Scientist: The target is a DUF6894 domain-containing protein from Methylobacterium: MPRYHFHIIDGRTLLDPEGVELPDAAGARDEALRLVGEILRDPVQSVAFGSRWRLEATDSAGNLLLGLDLSLPVAAPAGG

The starting nanobody, numbered sequentially like the target, is: QVQLQESGGGLVQAGGSLRLSCAAAGRTSSIIANGWFRQAPGKEREFVGTMNWGGDRTYYADSVKGRFIISRDNAKNTVYLQMNSLKPEDTAVYYCAAVARSSESSRFDRYWGQGTQVTVSS

Predicted complex (target, then binder):
Amino acid sequence: MPRYHFHIIDGRTLLDPEGVELPDAAGARDEALRLVGEILRDPVQSVAFGSRWRLEATDSAGNLLLGLDLSLPVAAPAGG
Amino acid sequence: QVQLQESGGGLVQAGGSLRLSCAAAGRTSSIIANGWFRQAPGKEREFVGTMNWGGDRTYYADSVKGRFIISRDNAKNTVYLQMNSLKPEDTAVYYCAAVARSSESSRFDRYWGQGTQVTVSS
Repeated sequence: MPRYHFHIIDGRTLLDPEGVELPDAAGARDEALRLVGEILRDPVQSVAFGSRWRLEATDSAGNLLLGLDLSLPVAAPAGG
Repeated sequence: QVQLQESGGGLVQAGGSLRLSCAAAGRTSSIIANGWFRQAPGKEREFVGTMNWGGDRTYYADSVKGRFIISRDNAKNTVYLQMNSLKPEDTAVYYCAAVARSSESSRFDRYWGQGTQVTVSS
């Protein structure tokens, strides 16, 4: 199966170097949405990325398949 | 893949302070955030606070805000919970948590320590 990578950008890039094998690009788009949802439901994960961040799903060649920009209406905690 | 070890728990009088430590080992470079949770007898585990990998974002439960401070020592892969102005209702087993990028998917796995008992006497 093809390999896809899910990078997160919040002023800095959290690369997904290992990626995951998924059937096709539609499967990669579904996984991107699932990942975003899981992050938003978990306060430990959501603190990692703050109030503004972006998820980019790419194939193994680096081609962008999906970009999701997140802007959260609930303010992130004040910086440390 | 990530192992967490808490330490620093104990008995302390109300109004006192205590610092918990959480040492991380294993695939620590995959950690994106750390958290603290606690569980009092007969209650569900509850969120205490969390810090991102960079240390510049924190979030605390209302019950501990202003009294508890999370900090990190990057060189030691260790996260701390400084607990000040302790109250009897803070009595619980405290658990360190870490969230790390999974090696089997692009999701995140959560890891827990064994817990450390904090008892606040009145």

Every structure and every effect on binding discussed here is a computed prediction, not a measurement.

What does A33Y+R57E do to the binder?

Colleague: It is predicted to weaken binding sharply. In the baseline, binder Ala33 rests against target Val44, while binder Arg57 forms a salt bridge with target Asp10 and a hydrogen bond to the Ala48 backbone. The mutant has no reliable pose. Glutamate could repel Asp10, but the two mutations aren't separated here.

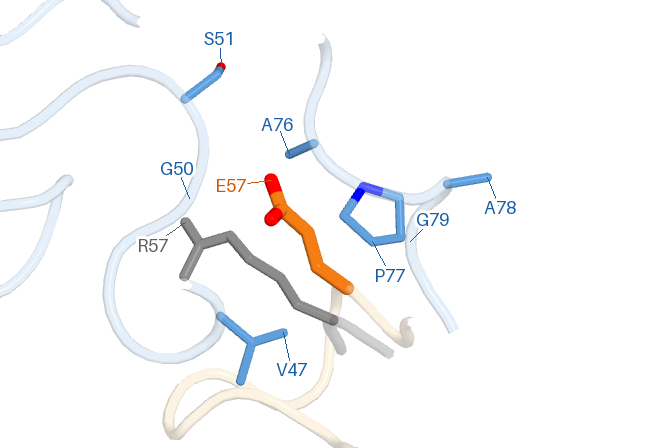
R57E laid onto the earlier pose near target Val47 and Gly50, with the old side chain gray, the new one orange and target residues blue. These views use one predicted model apiece and draw its polar contacts as dashes; the description keeps to bonds found in a majority of the models.

Scientist: What about R57K+S106T?

Colleague: That ranks worse. Binder Ser106, in CDR3, normally touches target Phe6 and hydrogen-bonds to Asp16. Both mutations preserve the general chemistry, so shape may matter, though the mutant's placement is too uncertain to show how.

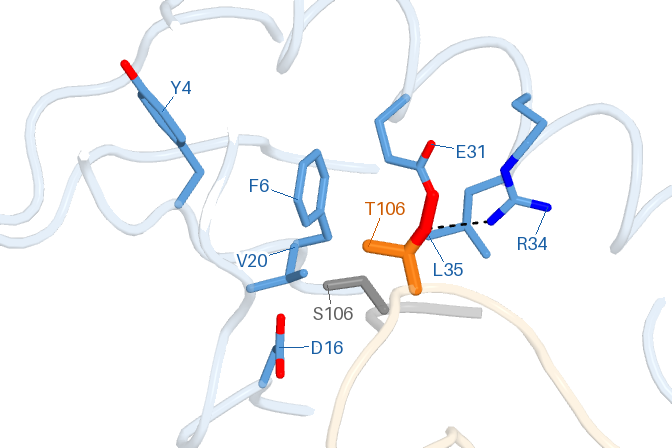
S106T beside target Phe6, Asp16 and Val20.

Scientist: And N34S, in CDR1?

Colleague: Predicted binding is essentially unchanged. Either side chain only grazes target Val44. Binder Ser106 loses its hydrogen bond to target Asp16 at no evident cost, and the starting design remains the baseline.

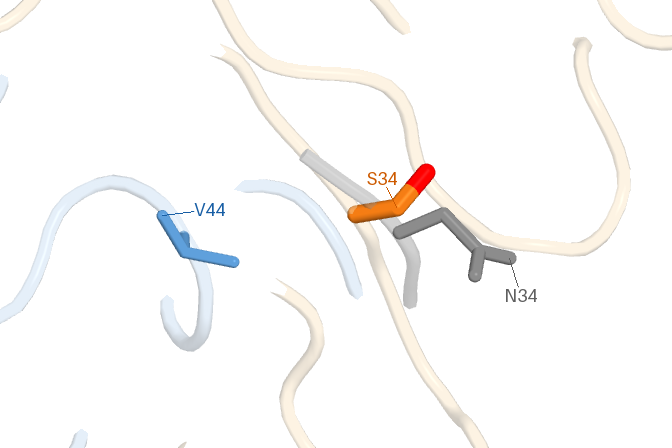
N34S near target Val44.

Scientist: How does G35L+S106P fare?

Colleague: It ranks better and becomes the baseline. Binder Gly35 hardly reaches target Val44, whereas leucine packs against both Val44 and Ala48. Binder Pro106 gives up the bond to target Asp16 but keeps Phe6 and adds Val20 and Glu31. Either mutation could help by burying more nonpolar surface.

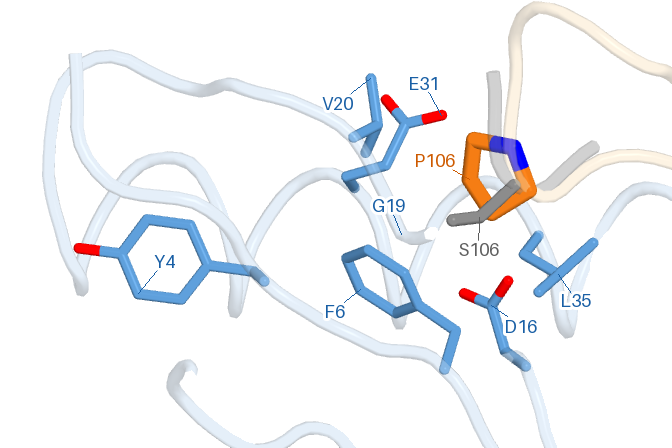
S106P among target Phe6, Asp16, Val20 and Glu31.

Scientist: What happens with Y59L, in CDR2?

Colleague: It is predicted to strengthen binding, so it is carried forward. In the current baseline, the tyrosine only brushes target Gly50, while the leucine settles against target Ala76. A smaller aliphatic side chain may fit this spot more snugly.

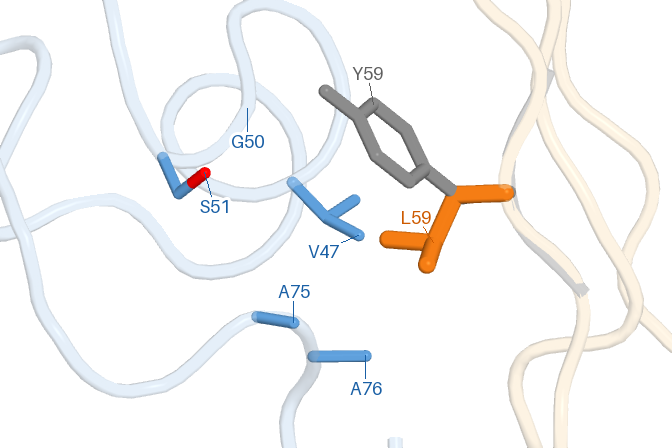
Y59L near target Gly50 and Ala76.

Scientist: And R27S+N52L+G54Y?

Colleague: Predicted binding is much weaker. In the baseline, binder Asn52 hydrogen-bonds to the backbone of target Asp10, and binder Arg27 and Gly54 skim target Glu18 and Arg12, respectively. Leucine has no polar side chain and tyrosine may crowd the loop, but without a dependable pose these are guesses.

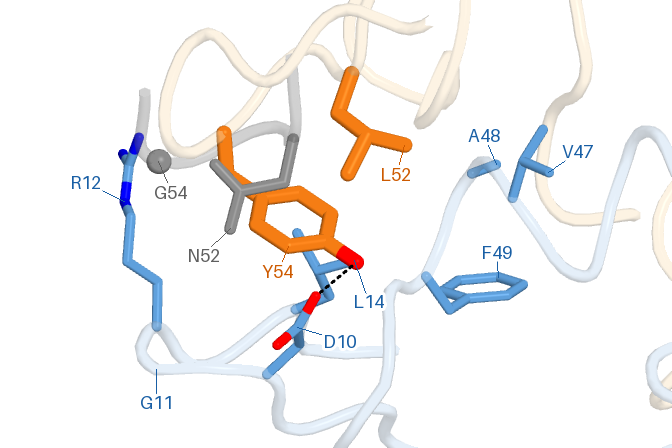
G54Y and N52L near target Asp10, Arg12 and Leu14.

Scientist: What does L59F+F108G do?

Colleague: It ranks far lower. Binder Phe108 ordinarily sits among target Ile8, Leu35, Ile39 and Phe49, and glycine would leave that hydrophobic pocket empty. That seems the likelier cause, although the mutant cannot be placed with confidence and binder Leu59, against target Ala76, changes too.

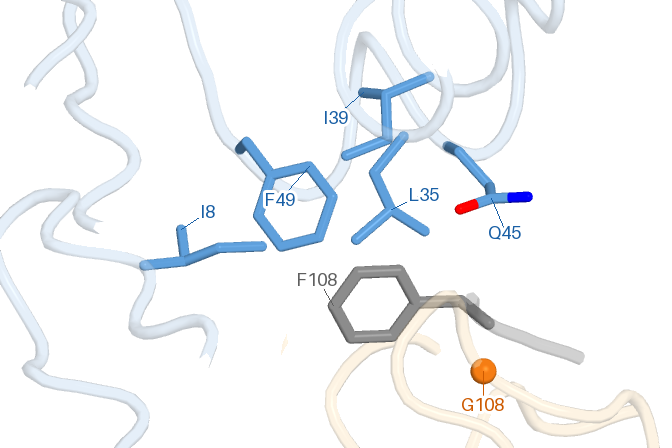
F108G among target Ile8, Leu35, Ile39 and Phe49.

Scientist: How about A33Y+W53S+G54A?

Colleague: This is predicted to stabilize the complex, and all three mutations join the baseline. Where binder Ala33 meets only target Ala48, tyrosine also lies against Leu14 and Phe49 and hydrogen-bonds to Asp10. A ring with a polar tip suits a greasy patch edged by an acid. Binder Ser53 gives up most of the tryptophan's contact with target Leu14, while binder Ala54 gains packing against target Arg12. The result also casts suspicion on R57E in the first mutant, though the background differs.

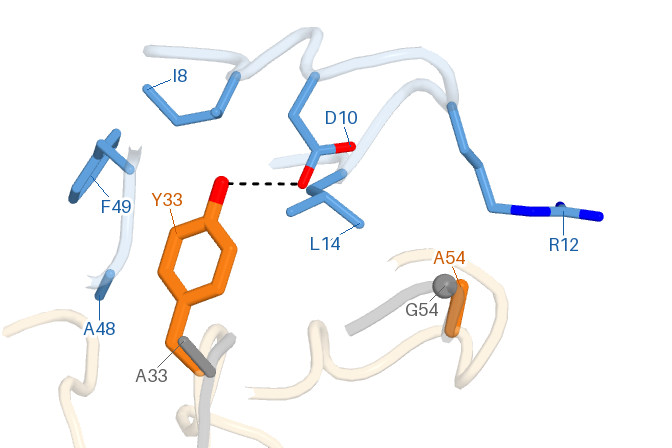
A33Y and G54A with target Asp10, Arg12, Leu14, Ala48 and Phe49.

Scientist: From there, what does Y33V+L35M give?

Colleague: It ranks far worse. Binder Val33 retains only target Ala48, losing Asp10, Leu14 and Phe49, and binder Met35 holds target Val44 but lets go of Ala48. The whole pose shifts, perhaps because these two CDR1 positions help seat the binder.

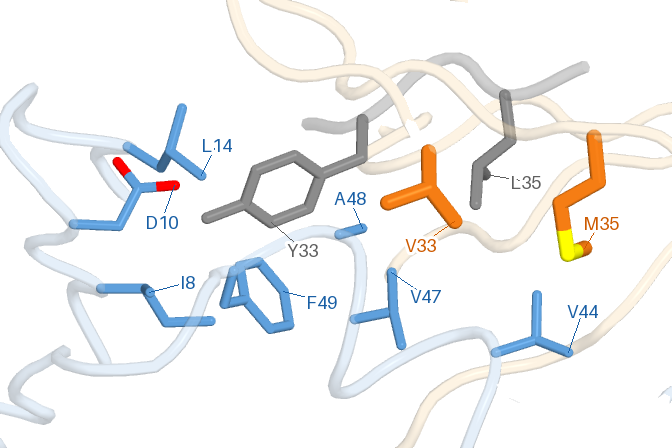
Y33V and L35M near target Leu14, Val44, Ala48 and Phe49.

Scientist: And Y33A alone?

Colleague: That is predicted to weaken binding. Alanine keeps target Ala48 but cannot reach Asp10, Leu14 or Phe49, and binder Asn52 also loses its bond to Asp10. This single reversion shows that the tyrosine itself contributes to the prediction.

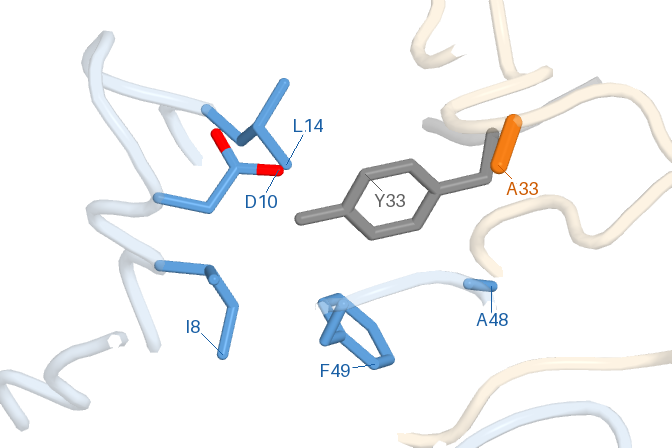
Y33A facing target Asp10, Leu14, Ala48 and Phe49.

Scientist: What about Y33H+L35Q?

Colleague: The pair is predicted to destabilize the complex severely. Binder His33 still meets target Ala48 and Phe49 but misses Asp10 and Leu14, and binder Gln35 scarcely reaches target Val44. A shorter ring and a polar amide probably cover this nonpolar surface poorly, though their shares are unknown.

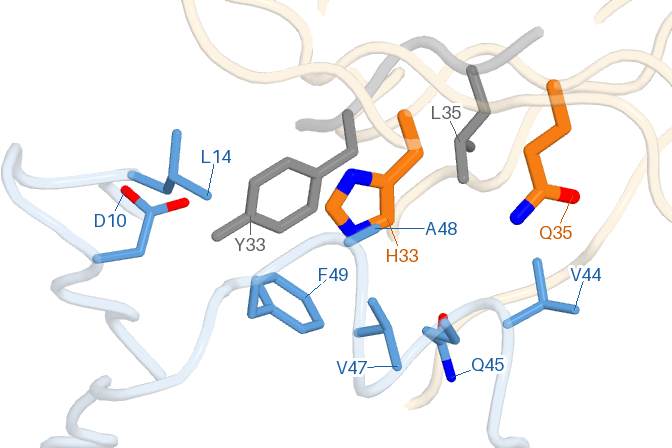
Y33H and L35Q near target Asp10, Val44, Ala48 and Phe49.

Scientist: How does R110K, in CDR3, compare?

Colleague: It ranks about level, so the baseline keeps arginine. Lysine makes the same salt bridge with target Asp42 and the same packing against Asp42 and Val44. Either long, positive side chain appears to serve.

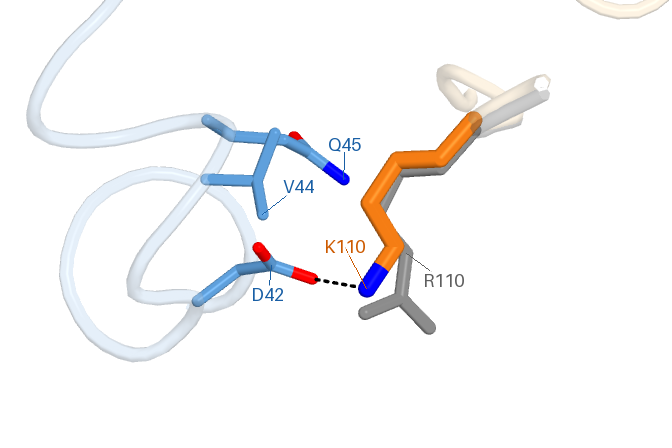
R110K beside target Asp42 and Val44.

Scientist: And N52A?

Colleague: Predicted binding is weaker. The binder's asparagine hydrogen-bonds to target Asp10, whereas alanine merely grazes Arg12. Nearby, binder Ala54 and Arg57 lose some packing, so the amide may also help organize CDR2.

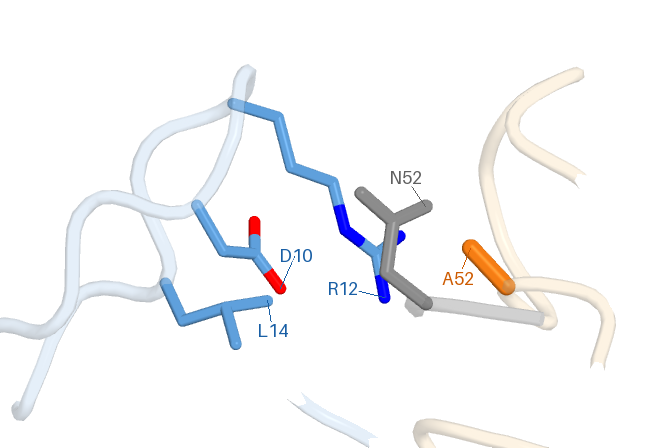
N52A near target Asp10, Arg12 and Leu14.

Scientist: What does D56Y do?

Colleague: It ranks lower. Binder Asp56 forms a salt bridge with target Arg12. Tyrosine still leans on that arginine and adds hydrogen bonds to its backbone and to target Asp10. These apparently don't repay the lost charge pair and losses elsewhere, including binder Tyr33's contact with target Leu14.

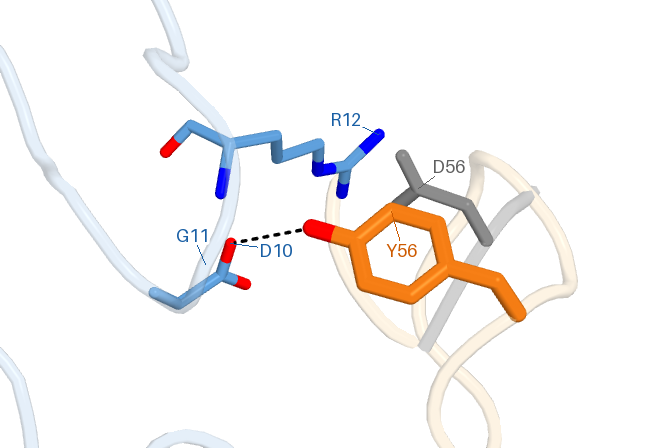
D56Y beside target Asp10, Gly11 and Arg12.

Scientist: How about L35G+F108Y?

Colleague: That is predicted to destabilize the complex. Removing the binder's Leu35 side chain ends its packing against target Val44 and Ala48. Binder Tyr108 keeps target Ile8, Ile39 and Phe49 but loses the target's own Leu35. Both sites shed hydrophobic contact, so either could be responsible.

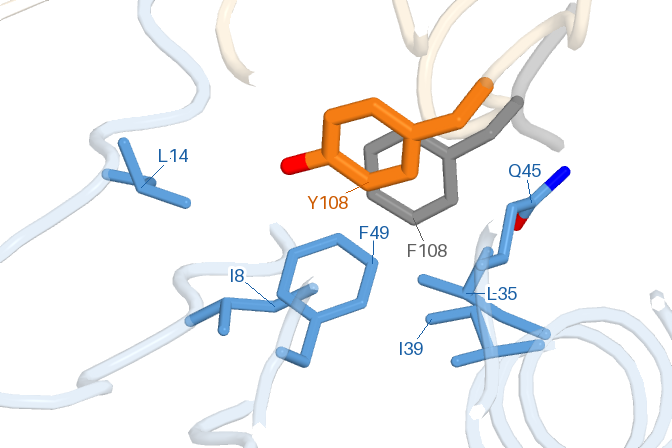
F108Y among target Ile8, Leu35, Ile39 and Phe49.

Scientist: And L35M+R101Q?

Colleague: This mutant ranks far worse. In the baseline, binder Arg101 pairs with target Asp16 and hydrogen-bonds to the backbones of Phe6 and Leu14. Glutamine lacks its charge and reach. However, no trustworthy pose emerges, and methionine may also disturb the packing against target Val44 and Ala48.

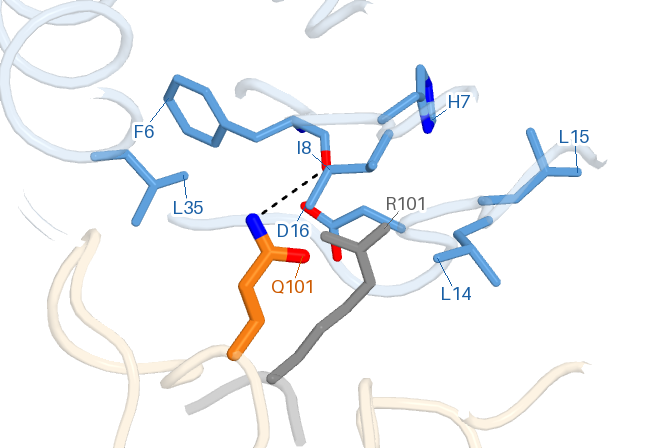
R101Q near target Phe6, Leu14 and Asp16.

Scientist: What comes of N52D+R101E?

Colleague: Predicted binding is far weaker. Binder Glu101 loses the arginine's bonds and only skims target Leu15, plausibly repelled by Asp16. Binder Asp52 trades the hydrogen bond to target Asp10 for a salt bridge with Arg12, and the pose moves. Both mutations put negative charge where an acidic partner used to be engaged.

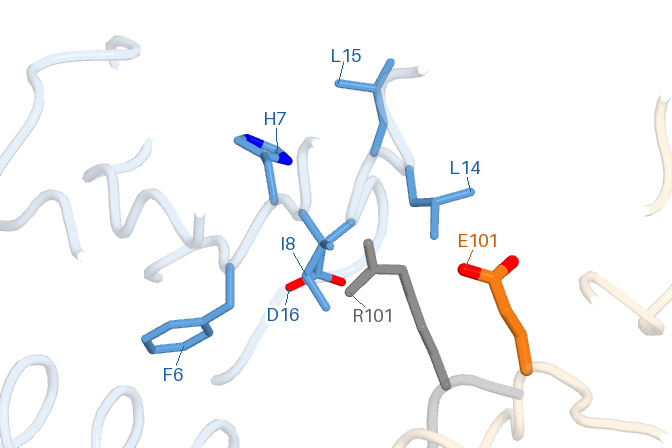
R101E near target Phe6, Leu15 and Asp16.

Scientist: What about Y33L+R57N+P106G?

Colleague: It is predicted to weaken binding greatly. It removes binder Tyr33 and Arg57, which both engage target Asp10, Ala48 and Phe49, along with the proline resting on target Phe6, Val20 and Glu31. The modelled placement is too doubtful to say which loss matters most.

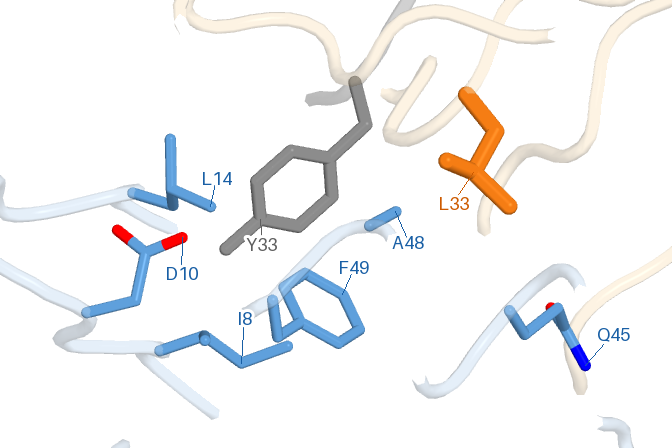
Y33L near target Asp10, Leu14, Ala48 and Phe49.

Scientist: And P106G+F108Y?

Colleague: It ranks worse. Binder Gly106 makes only glancing contact with target Val20, Glu31 and Leu35, and may loosen CDR3. Binder Tyr108 loses target Ile8 and its backbone hydrogen bond to target Gln45. A hydroxyl may be unwelcome in that pocket, but F108Y never appears alone.

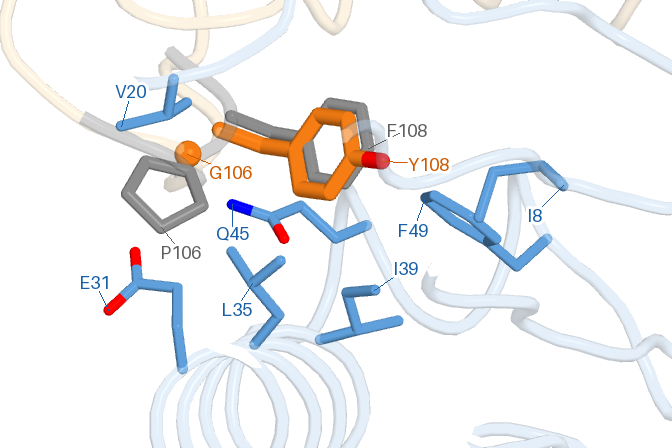
F108Y and P106G with target Ile8, Val20, Glu31 and Phe49.

Scientist: Which design comes out best overall?

Colleague: The one carrying A33Y+G35L+W53S+G54A+Y59L+S106P, which ranks far higher than the start and has a confidently predicted interface: QVQLQESGGGLVQAGGSLRLSCAAAGRTSSIIYNLWFRQAPGKEREFVGTMNSAGDRTLYADSVKGRFIISRDNAKNTVYLQMNSLKPEDTAVYYCAAVARSSESPRFDRYWGQGTQVTVSS

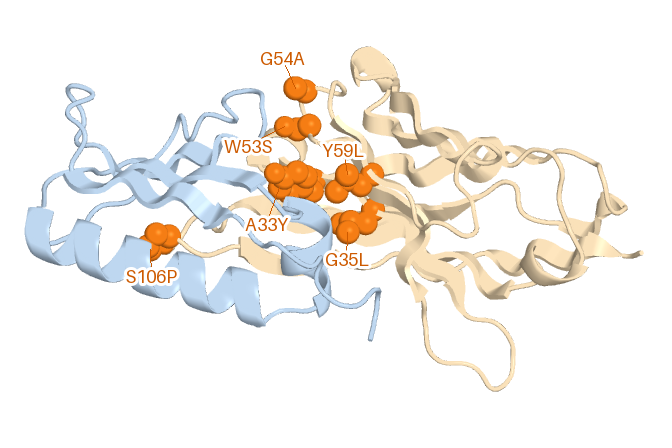
The final complex, with the target pale blue, the binder pale orange and side chains that differ from the start as orange spheres.

Scientist: So what does this target want from a binder?

Colleague: The predictions favor close hydrophobic packing bordered by matched charges. Binder Phe108 fills the pocket of target Ile8, Leu35, Ile39 and Phe49, and binder Tyr33 covers target Leu14, Ala48 and Phe49 while bonding to Asp10. Leucine is preferred over tyrosine at binder position 59, and binder Leu35 and Pro106 are favored as a pair.

On the polar side, binder Asn52 and Arg57 engage target Asp10, binder Asp56 pairs with target Arg12, and binder Arg101 with target Asp16. Binder position 110 accepts arginine or lysine opposite target Asp42.

The predictions disfavor smaller side chains at binder positions 33 and 52, and tyrosine in place of the acid at 56. On the less direct evidence of combined mutations, they also argue against acids at 57 and 101, glycine at 106 or 108, and glycine, methionine or glutamine at 35.